Designing an antibody Fv against immunity protein Imm1

How can an antibody cover greasy side chains when charged ones lie among them? Burying a nonpolar surface is favorable, but burying a charge without a partner is costly. This site on immunity protein Imm1, from Amycolatopsis mediterranei, mixes both kinds across strands and loops.

The target sequence: MVALDIWYRQAGPDNTHPEGATTTVDTVDELNNFIDEVLDETEGYAVPPMIQVAVSGDYNAPVLDVGLGPEYGFIQCLSADGGWSLGDAKCTGHVTYDYMAHAREIPANAEIPLEQVRVAMEQFLTTGTKPKAISWQQPADA

The starting design: VH: DVQLQESGPGLVKPSQSLSLTCSVTGYSVTSVGGWNWIRQFPGNKLEWMGYIEYFGKTEYNPSLKNRVSITRDTSKNQFFLKLNSVTAEDTARYYCTRIFMGKAYWGQGTLVTVSA VL: DIVMTQSQKFMSTSVGDRVSITCKASQNIYNFLAWYQQKPGQSPKLLIYSASSRHTGVPDRFTGSGSGTDFTLTINNMKSEDLADYFCQQLASVPWTFGAGTKLELK

Predicted starting complex, target first:
Amino acid sequence: MVALDIWYRQAGPDNTHPEGATTTVDTVDELNNFIDEVLDETEGYAVPPMIQVAVSGDYNAPVLDVGLGPEYGFIQCLSADGGWSLGDAKCTGHVTYDYMAHAREIPANAEIPLEQVRVAMEQFLTTGTKPKAISWQQPADA
Amino acid sequence: DVQLQESGPGLVKPSQSLSLTCSVTGYSVTSVGGWNWIRQFPGNKLEWMGYIEYFGKTEYNPSLKNRVSITRDTSKNQFFLKLNSVTAEDTARYYCTRIFMGKAYWGQGTLVTVSA
Amino acid sequence: DIVMTQSQKFMSTSVGDRVSITCKASQNIYNFLAWYQQKPGQSPKLLIYSASSRHTGVPDRFTGSGSGTDFTLTINNMKSEDLADYFCQQLASVPWTFGAGTKLELK
Repeated sequence: MVALDIWYRQAGPDNTHPEGATTTVDTVDELNNFIDEVLDETEGYAVPPMIQVAVSGDYNAPVLDVGLGPEYGFIQCLSADGGWSLGDAKCTGHVTYDYMAHAREIPANAEIPLEQVRVAMEQFLTTGTKPKAISWQQPADA
Repeated sequence: DVQLQESGPGLVKPSQSLSLTCSVTGYSVTSVGGWNWIRQFPGNKLEWMGYIEYFGKTEYNPSLKNRVSITRDTSKNQFFLKLNSVTAEDTARYYCTRIFMGKAYWGQGTLVTVSA
Repeated sequence: DIVMTQSQKFMSTSVGDRVSITCKASQNIYNFLAWYQQKPGQSPKLLIYSASSRHTGVPDRFTGSGSGTDFTLTINNMKSEDLADYFCQQLASVPWTFGAGTKLELK
């Protein structure tokens, strides 16, 4: 089990850190509480948020972009073997997420149920590696 | 404390290539977020030119077509702008910037004049 | 491309006034809008992100409002150091386009 550093929107006016404040979680309960807090804070928003997640102290581990909508989210693994989560392969077009004050368009077929996002994130906390609990799209032009 | 500083030739002849360096201190160019080039023309109009993200992914303003490329040297903590086939209309002040967590950090900018 | 329109190129104002600068997007950009301040000889400085969130160190007399296509930067109790050019930028769709700017001048 590792610790995860999570970036989610700029902290308040007291935050002087150039990257903004991070939240570090190292238990499943802390991870799920953080996800629940994001979902509660963004309830009713027109555009759901996304977060960025890294393994604390391990710069060779993958970084994940994670969408946190009330019913659906997504995962993008930013490693060499990375890619988008795979949801309904028949979905076309794009969905917009709030990437810390600017829009990120993601493939609509990358959206997966929020429950699967939680399971994948628990696995990431446990292993520090690309989650195997969900299906992944092939990398474009790999 | 993140600091960005542009450097390069201030004068470029038409039809040649413009090459600029952004030197970054206080943070790594391999960090999450985008590393951008933005230019400001005479008359103050601002134009986003493109960015490079971690793992080297790039996005470019389509108005620049295939004239622009952005690269980086992670060992020197620098990223670069190349703009090919310049004309007098490319005369501007060029800024490097960092986009991260709703912030945009700007260099001081460097004036590039395209003149015969 | 999303066109950002700042219809007022110049605004005359006095110290102590309430000043409102507008920015209109050619399509829905939700709240993906930033406001910048630029003084002569300086690079732009971020004032507001996400339409209404102040960047660290920005005085609370600066407020941003709006969503969708219509946005406003308001300066309450205008001070002489607030005389500058002001730009909006959309961050909803690449290329990330800017408005043409609004210059605040003394009456």

Numbering runs sequentially along each chain and follows no antibody scheme. All structures and outcomes here come from computation, with nothing measured.

1. What does light-chain Phe32Leu/Tyr49Asn do? It ranks far lower than the starting design, which stays. Light-chain Phe32 lies against the target's Val47, Asp98, Ala101, His102 and Ala103, while Tyr49 only grazes target Ala101. The variant cannot be placed reliably, so its contacts are unknown. Losing the broad phenylalanine ring is a plausible cause, though neither edit is tested alone.

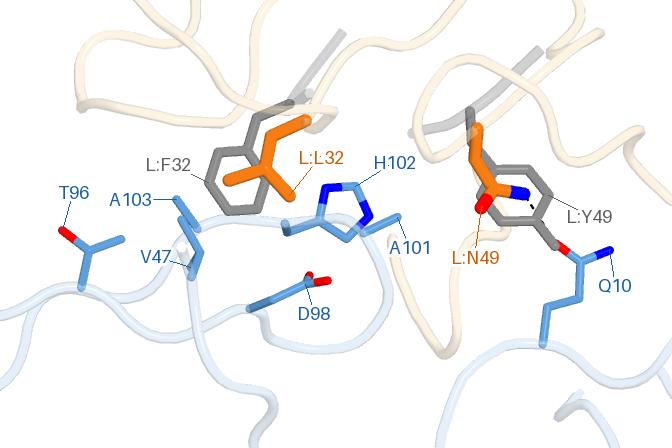
Light-chain Phe32Leu/Tyr49Asn, with old side chains gray, new ones orange, and target residues including Val47, Asp98 and His102 blue. These views use one predicted model apiece and draw its polar contacts as dashes; a bond that most other predictions lack is treated as absent in the text.

2. How about the polar pair, light-chain Phe32Arg/Leu91Asn? This is predicted to impair binding greatly and is dropped. Light-chain Leu91 rests on target His102 and shares a backbone hydrogen bond with target Ala103. No dependable arrangement emerges after the edits, but stripping two nonpolar side chains from one patch probably removes useful packing.

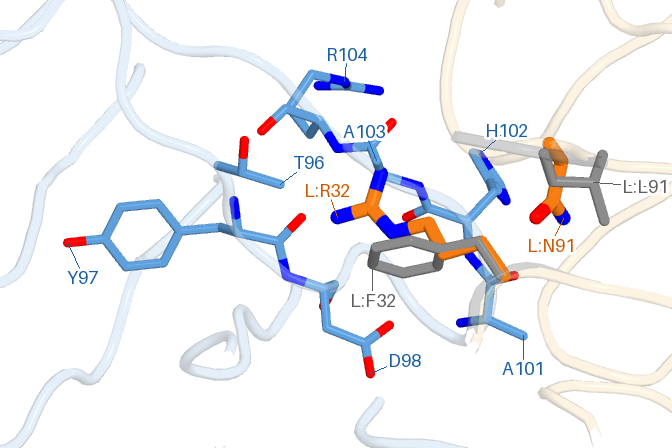
Light-chain Phe32Arg/Leu91Asn, overlaid on the earlier design's pose, near target Asp98, His102 and Ala103.

3. What if heavy-chain Tyr27His joins light-chain Tyr49Arg? The variant comes out far behind in the prediction, and the start stands. The heavy-chain tyrosine leans on target Glu19, and the light-chain one skims target Ala101. With the new complex too uncertain to read, the contacts cannot say which edit is responsible.

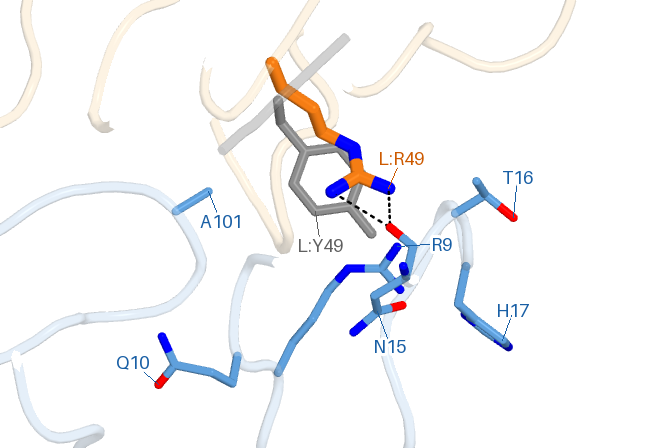
Light-chain Tyr49Arg near target Arg9, Gln10 and Ala101.

4. Where does heavy-chain Arg98Tyr with light-chain Tyr30Trp land? It ranks about level and is not kept. Heavy-chain Arg98's salt bridge to target Glu19 disappears, and the tyrosine finds no steady partner. The light-chain tryptophan keeps target Val47 and exchanges Ala46 for Thr96. A gain may offset a loss, or both edits may matter little.

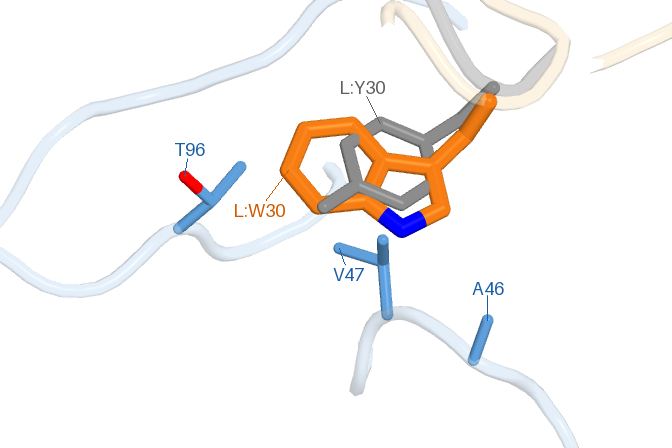
Light-chain Tyr30Trp beside target Ala46, Val47 and Thr96.

5. What follows from heavy-chain Phe55Trp/Ile99Val/Met101Ala? The modelled interface improves, making this the best design so far. Heavy-chain residue 55 keeps target Leu78 but loses Ser79, and residue 99 still just brushes target His102. Heavy-chain residue 101 trades the target's Trp7 and Tyr8 for Arg9 while retaining Met100, and light-chain Tyr49 also reaches that arginine. Smaller side chains may let CDR-H3 settle differently, but the credit belongs to the three edits together.

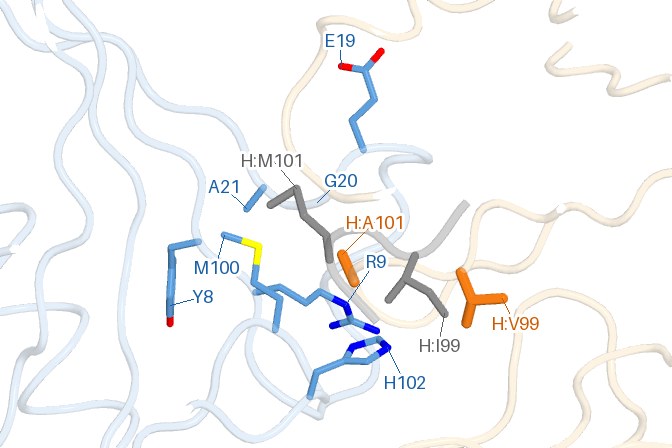
Heavy-chain Ile99Val/Met101Ala near target Tyr8, Arg9, Met100 and His102.

6. What happens when heavy-chain Tyr54Ala removes a ring? The variant ranks higher and is carried forward. Alanine still touches target Val63. Heavy-chain Gly33 gains a backbone hydrogen bond to target Gln52, and heavy-chain Trp55 reaches target Asn60. The smaller residue seems to allow a closer fit, even though heavy-chain Glu53 now approaches the like charge of target Asp65 and light-chain Tyr49 leaves target Arg9.

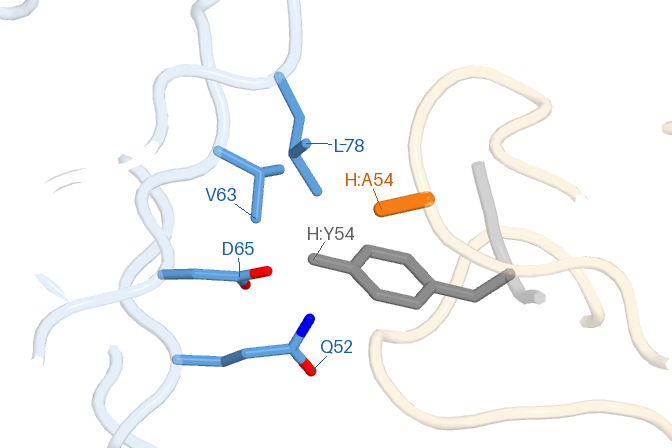
Heavy-chain Tyr54Ala among target Gln52, Val63, Asp65 and Leu78.

7. How does heavy-chain Gly33Ser with light-chain Trp96Tyr fare? It is expected to hurt, so neither edit stays. The tyrosine keeps tryptophan's contact with target His102 and adds a hydrogen bond to target Arg104. However, serine lacks glycine's bond to target Gln52, and heavy-chain Ala54 and Trp55 lose contacts around the target's Asn60, Ala61 and Val63. New hydrogen bonds apparently need not repay a loosened neighboring loop.

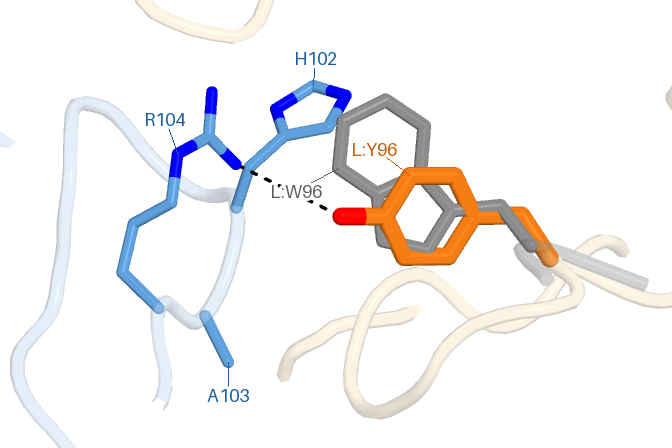
Light-chain Trp96Tyr beside target His102, Ala103 and Arg104.

8. And heavy-chain Tyr51Gly with light-chain Ser50Asp? The modelled interface deteriorates, and the pair is set aside. Both original residues make only glancing contact, with target Arg104 and Ala101 respectively. The aspartate presses on that alanine but sits near target Asp98, where repulsion is likely. The glycine has no steady contact and may leave CDR-H2 less supported, since packing on target Val63 and Asn60 is lost.

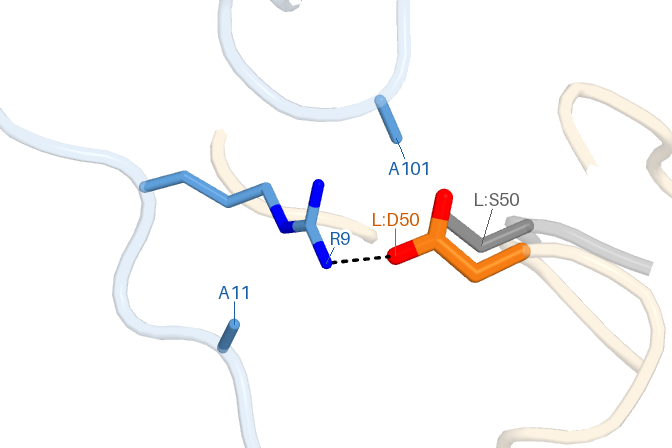
Light-chain Ser50Asp near target Arg9, Ala11 and Ala101.

9. What do two added rings, heavy-chain Ala54Phe and light-chain Leu91Tyr, bring? The variant ranks far below the best design so far and is discarded. The replaced residues sit against target Val63 and His102 respectively, and their successors cannot be located with confidence. Crowding at either spot is plausible, and it would fit the earlier gain from shrinking heavy-chain residue 54.

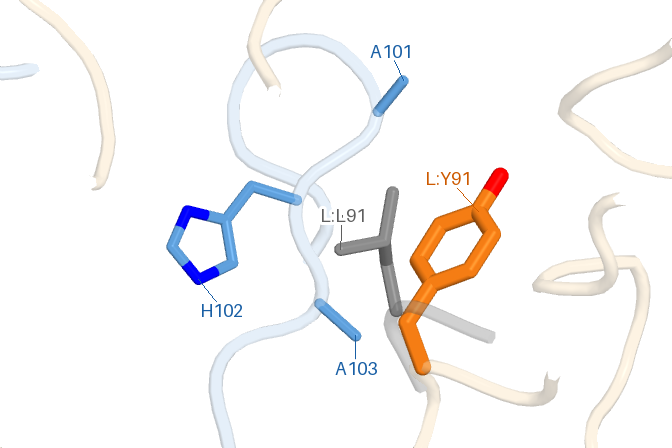
Light-chain Leu91Tyr beside target Ala101, His102 and Ala103.

10. What does light-chain Ser93Trp do by itself? It is predicted to impair binding severely, so serine stays. Serine hardly reaches target Glu105, whereas tryptophan lies against it. Yet heavy-chain Gly33 loses its bond to target Gln52, and heavy-chain Ala54 leaves target Val63. The bulky ring may shift the whole Fv, so that one local contact costs others across the interface.

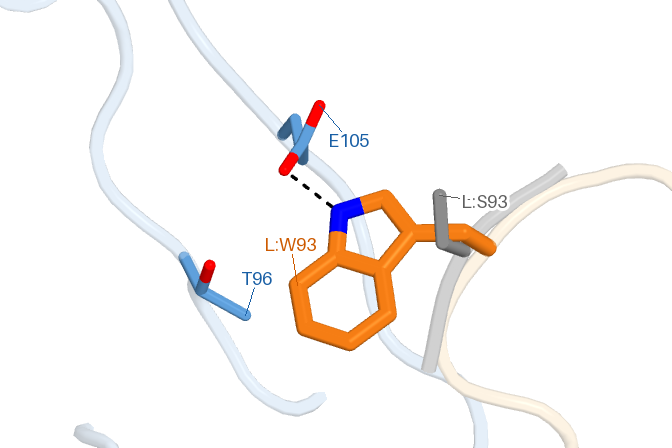
Light-chain Ser93Trp near target Thr96 and Glu105.

11. What about two valines, heavy-chain Gly33Val and light-chain Tyr30Val? They come out ahead in the prediction, and both are kept. Heavy-chain residue 33 gives up its bond to target Gln52 for a faint touch on target Trp7, while light-chain residue 30 eases away from target Val47. Elsewhere, light-chain Tyr49 gains a hydrogen bond to the backbone of target Ala11, and heavy-chain Phe100 leaves target Trp7. These contacts do not readily explain the gain, but the glycine's bond appears dispensable.

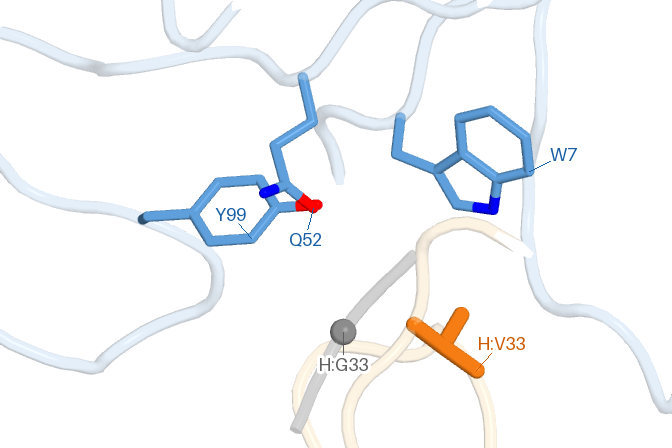
Heavy-chain Gly33Val among target Trp7, Gln52 and Tyr99.

12. Does heavy-chain Ser31Ala move the ranking? The variant ranks about the same, and serine is retained. Neither residue holds a lasting contact with the target, so the hydroxyl probably contributes little.

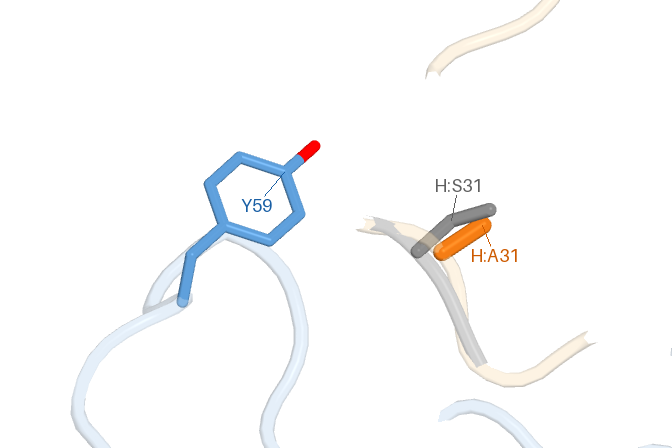
Heavy-chain Ser31Ala with target Tyr59.

13. How does heavy-chain Tyr27Phe/Thr30Ile compare? It is predicted to improve binding and becomes the best design so far. By now heavy-chain Tyr27 only skims target Trp7 and Glu19, whereas phenylalanine settles on that tryptophan. Isoleucine, like threonine, lies on target Tyr59. Heavy-chain Tyr105 gains a hydrogen bond to target Glu19, and light-chain Thr56 replaces Tyr49 in bonding to target Ala11. Nonpolar side chains plausibly suit these two target rings, though the edits' shares are unknown.

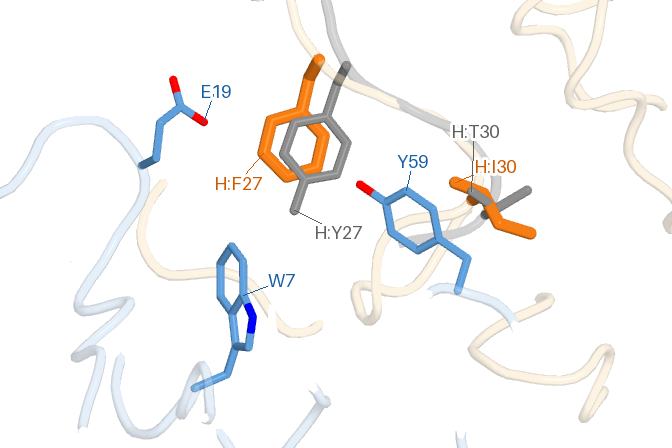
Heavy-chain Tyr27Phe/Thr30Ile beside target Trp7, Glu19 and Tyr59.

14. What comes of light-chain Leu91Phe alone? It ranks lower, and leucine remains. Phenylalanine preserves both the packing on target His102 and the backbone bond to target Ala103. Across the interface, though, heavy-chain Phe27, Glu53 and Arg98 lose their respective links to target Trp7, Gln52 and Glu19. The ring may tilt the binder. Since the asparagine and tyrosine variants also fall behind, each with a second edit, leucine's shape and greasiness may both matter.

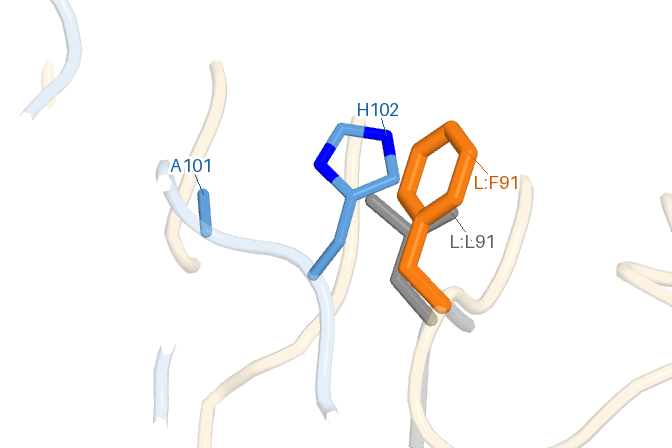
Light-chain Leu91Phe beside target Ala101 and His102.

15. What is the effect of heavy-chain Glu53His? The modelled interface deteriorates sharply, so glutamate stays. Although close to target Asp65, the glutamate forms a salt bridge with target Arg104 and a hydrogen bond with target Gln52. Histidine merely grazes the arginine, and heavy-chain Ala54 and Trp55 lose contacts too. The acid's partnerships seem to outweigh the nearby repulsion and to hold CDR-H2 in place.

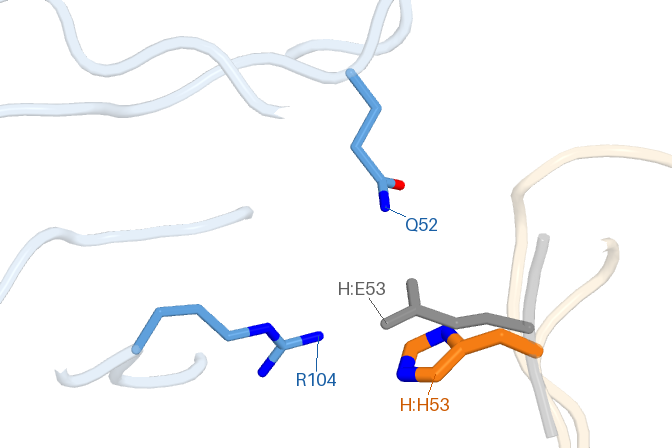
Heavy-chain Glu53His near target Gln52 and Arg104.

16. Where does light-chain Val30Ala/Arg54Asn lead? It comes out behind in the prediction and is not adopted. Valine's slight contact with target Val47 vanishes, as does arginine's with target Ala11, Gly12 and Pro13. Heavy-chain Gly102 and light-chain Thr56 also lose their backbone bonds to target Ala11. Marginal contacts may help align firmer ones, though either edit could be responsible.

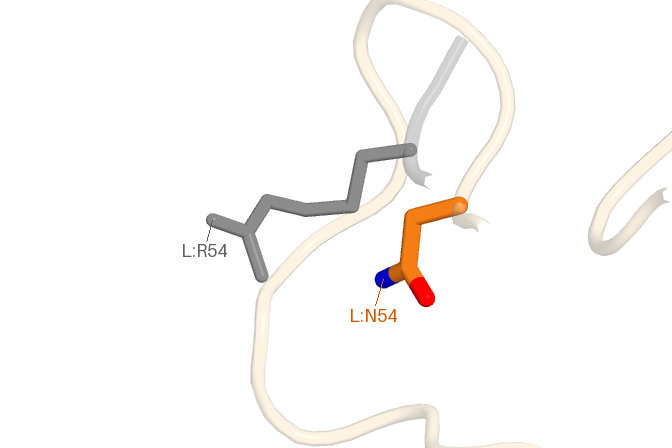
Light-chain Arg54Asn, with no target residue near enough to draw.

The best design overall is variant 13, which ranks far higher than the start and has a confidently predicted interface. It carries heavy-chain Tyr27Phe/Thr30Ile/Gly33Val/Tyr54Ala/Phe55Trp/Ile99Val/Met101Ala and light-chain Tyr30Val.

Its sequence: VH: DVQLQESGPGLVKPSQSLSLTCSVTGFSVISVVGWNWIRQFPGNKLEWMGYIEAWGKTEYNPSLKNRVSITRDTSKNQFFLKLNSVTAEDTARYYCTRVFAGKAYWGQGTLVTVSA VL: DIVMTQSQKFMSTSVGDRVSITCKASQNIVNFLAWYQQKPGQSPKLLIYSASSRHTGVPDRFTGSGSGTDFTLTINNMKSEDLADYFCQQLASVPWTFGAGTKLELK

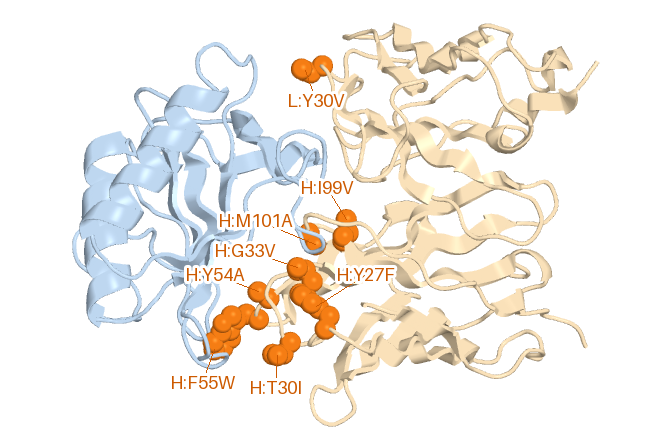
The whole final complex, with the target pale blue, the binder pale orange, and side chains that differ from the start as orange spheres.

So what does this target want? On the heavy chain, the predictions favor nonpolar cover for the target's rings, with Phe27, Val32 and Val33 on target Trp7, and Ile30 on target Tyr59. They favor an acid at heavy-chain 53 facing target Arg104 and a small residue at 54 against target Val63, both supported by single edits. In the final model, heavy-chain Trp55 spans the target loops around Asn60 and Ser79, while heavy-chain Lys57 and Arg98 pair with target Asp65 and Glu19, although their individual worth is not isolated.

On the light chain, the predictions favor aromatic Phe32 and Trp96 and aliphatic Leu91 around target His102, with backbone bonds from Leu91 to target Ala103 and from Thr56 to target Ala11. They disfavor rings at light-chain 91 and heavy-chain 54, tryptophan at light-chain 93, histidine in place of heavy-chain Glu53 and, less certainly, an acid at light-chain 50 near target Asp98. A new contact is expected to help only if it is worth more than whatever it displaces elsewhere.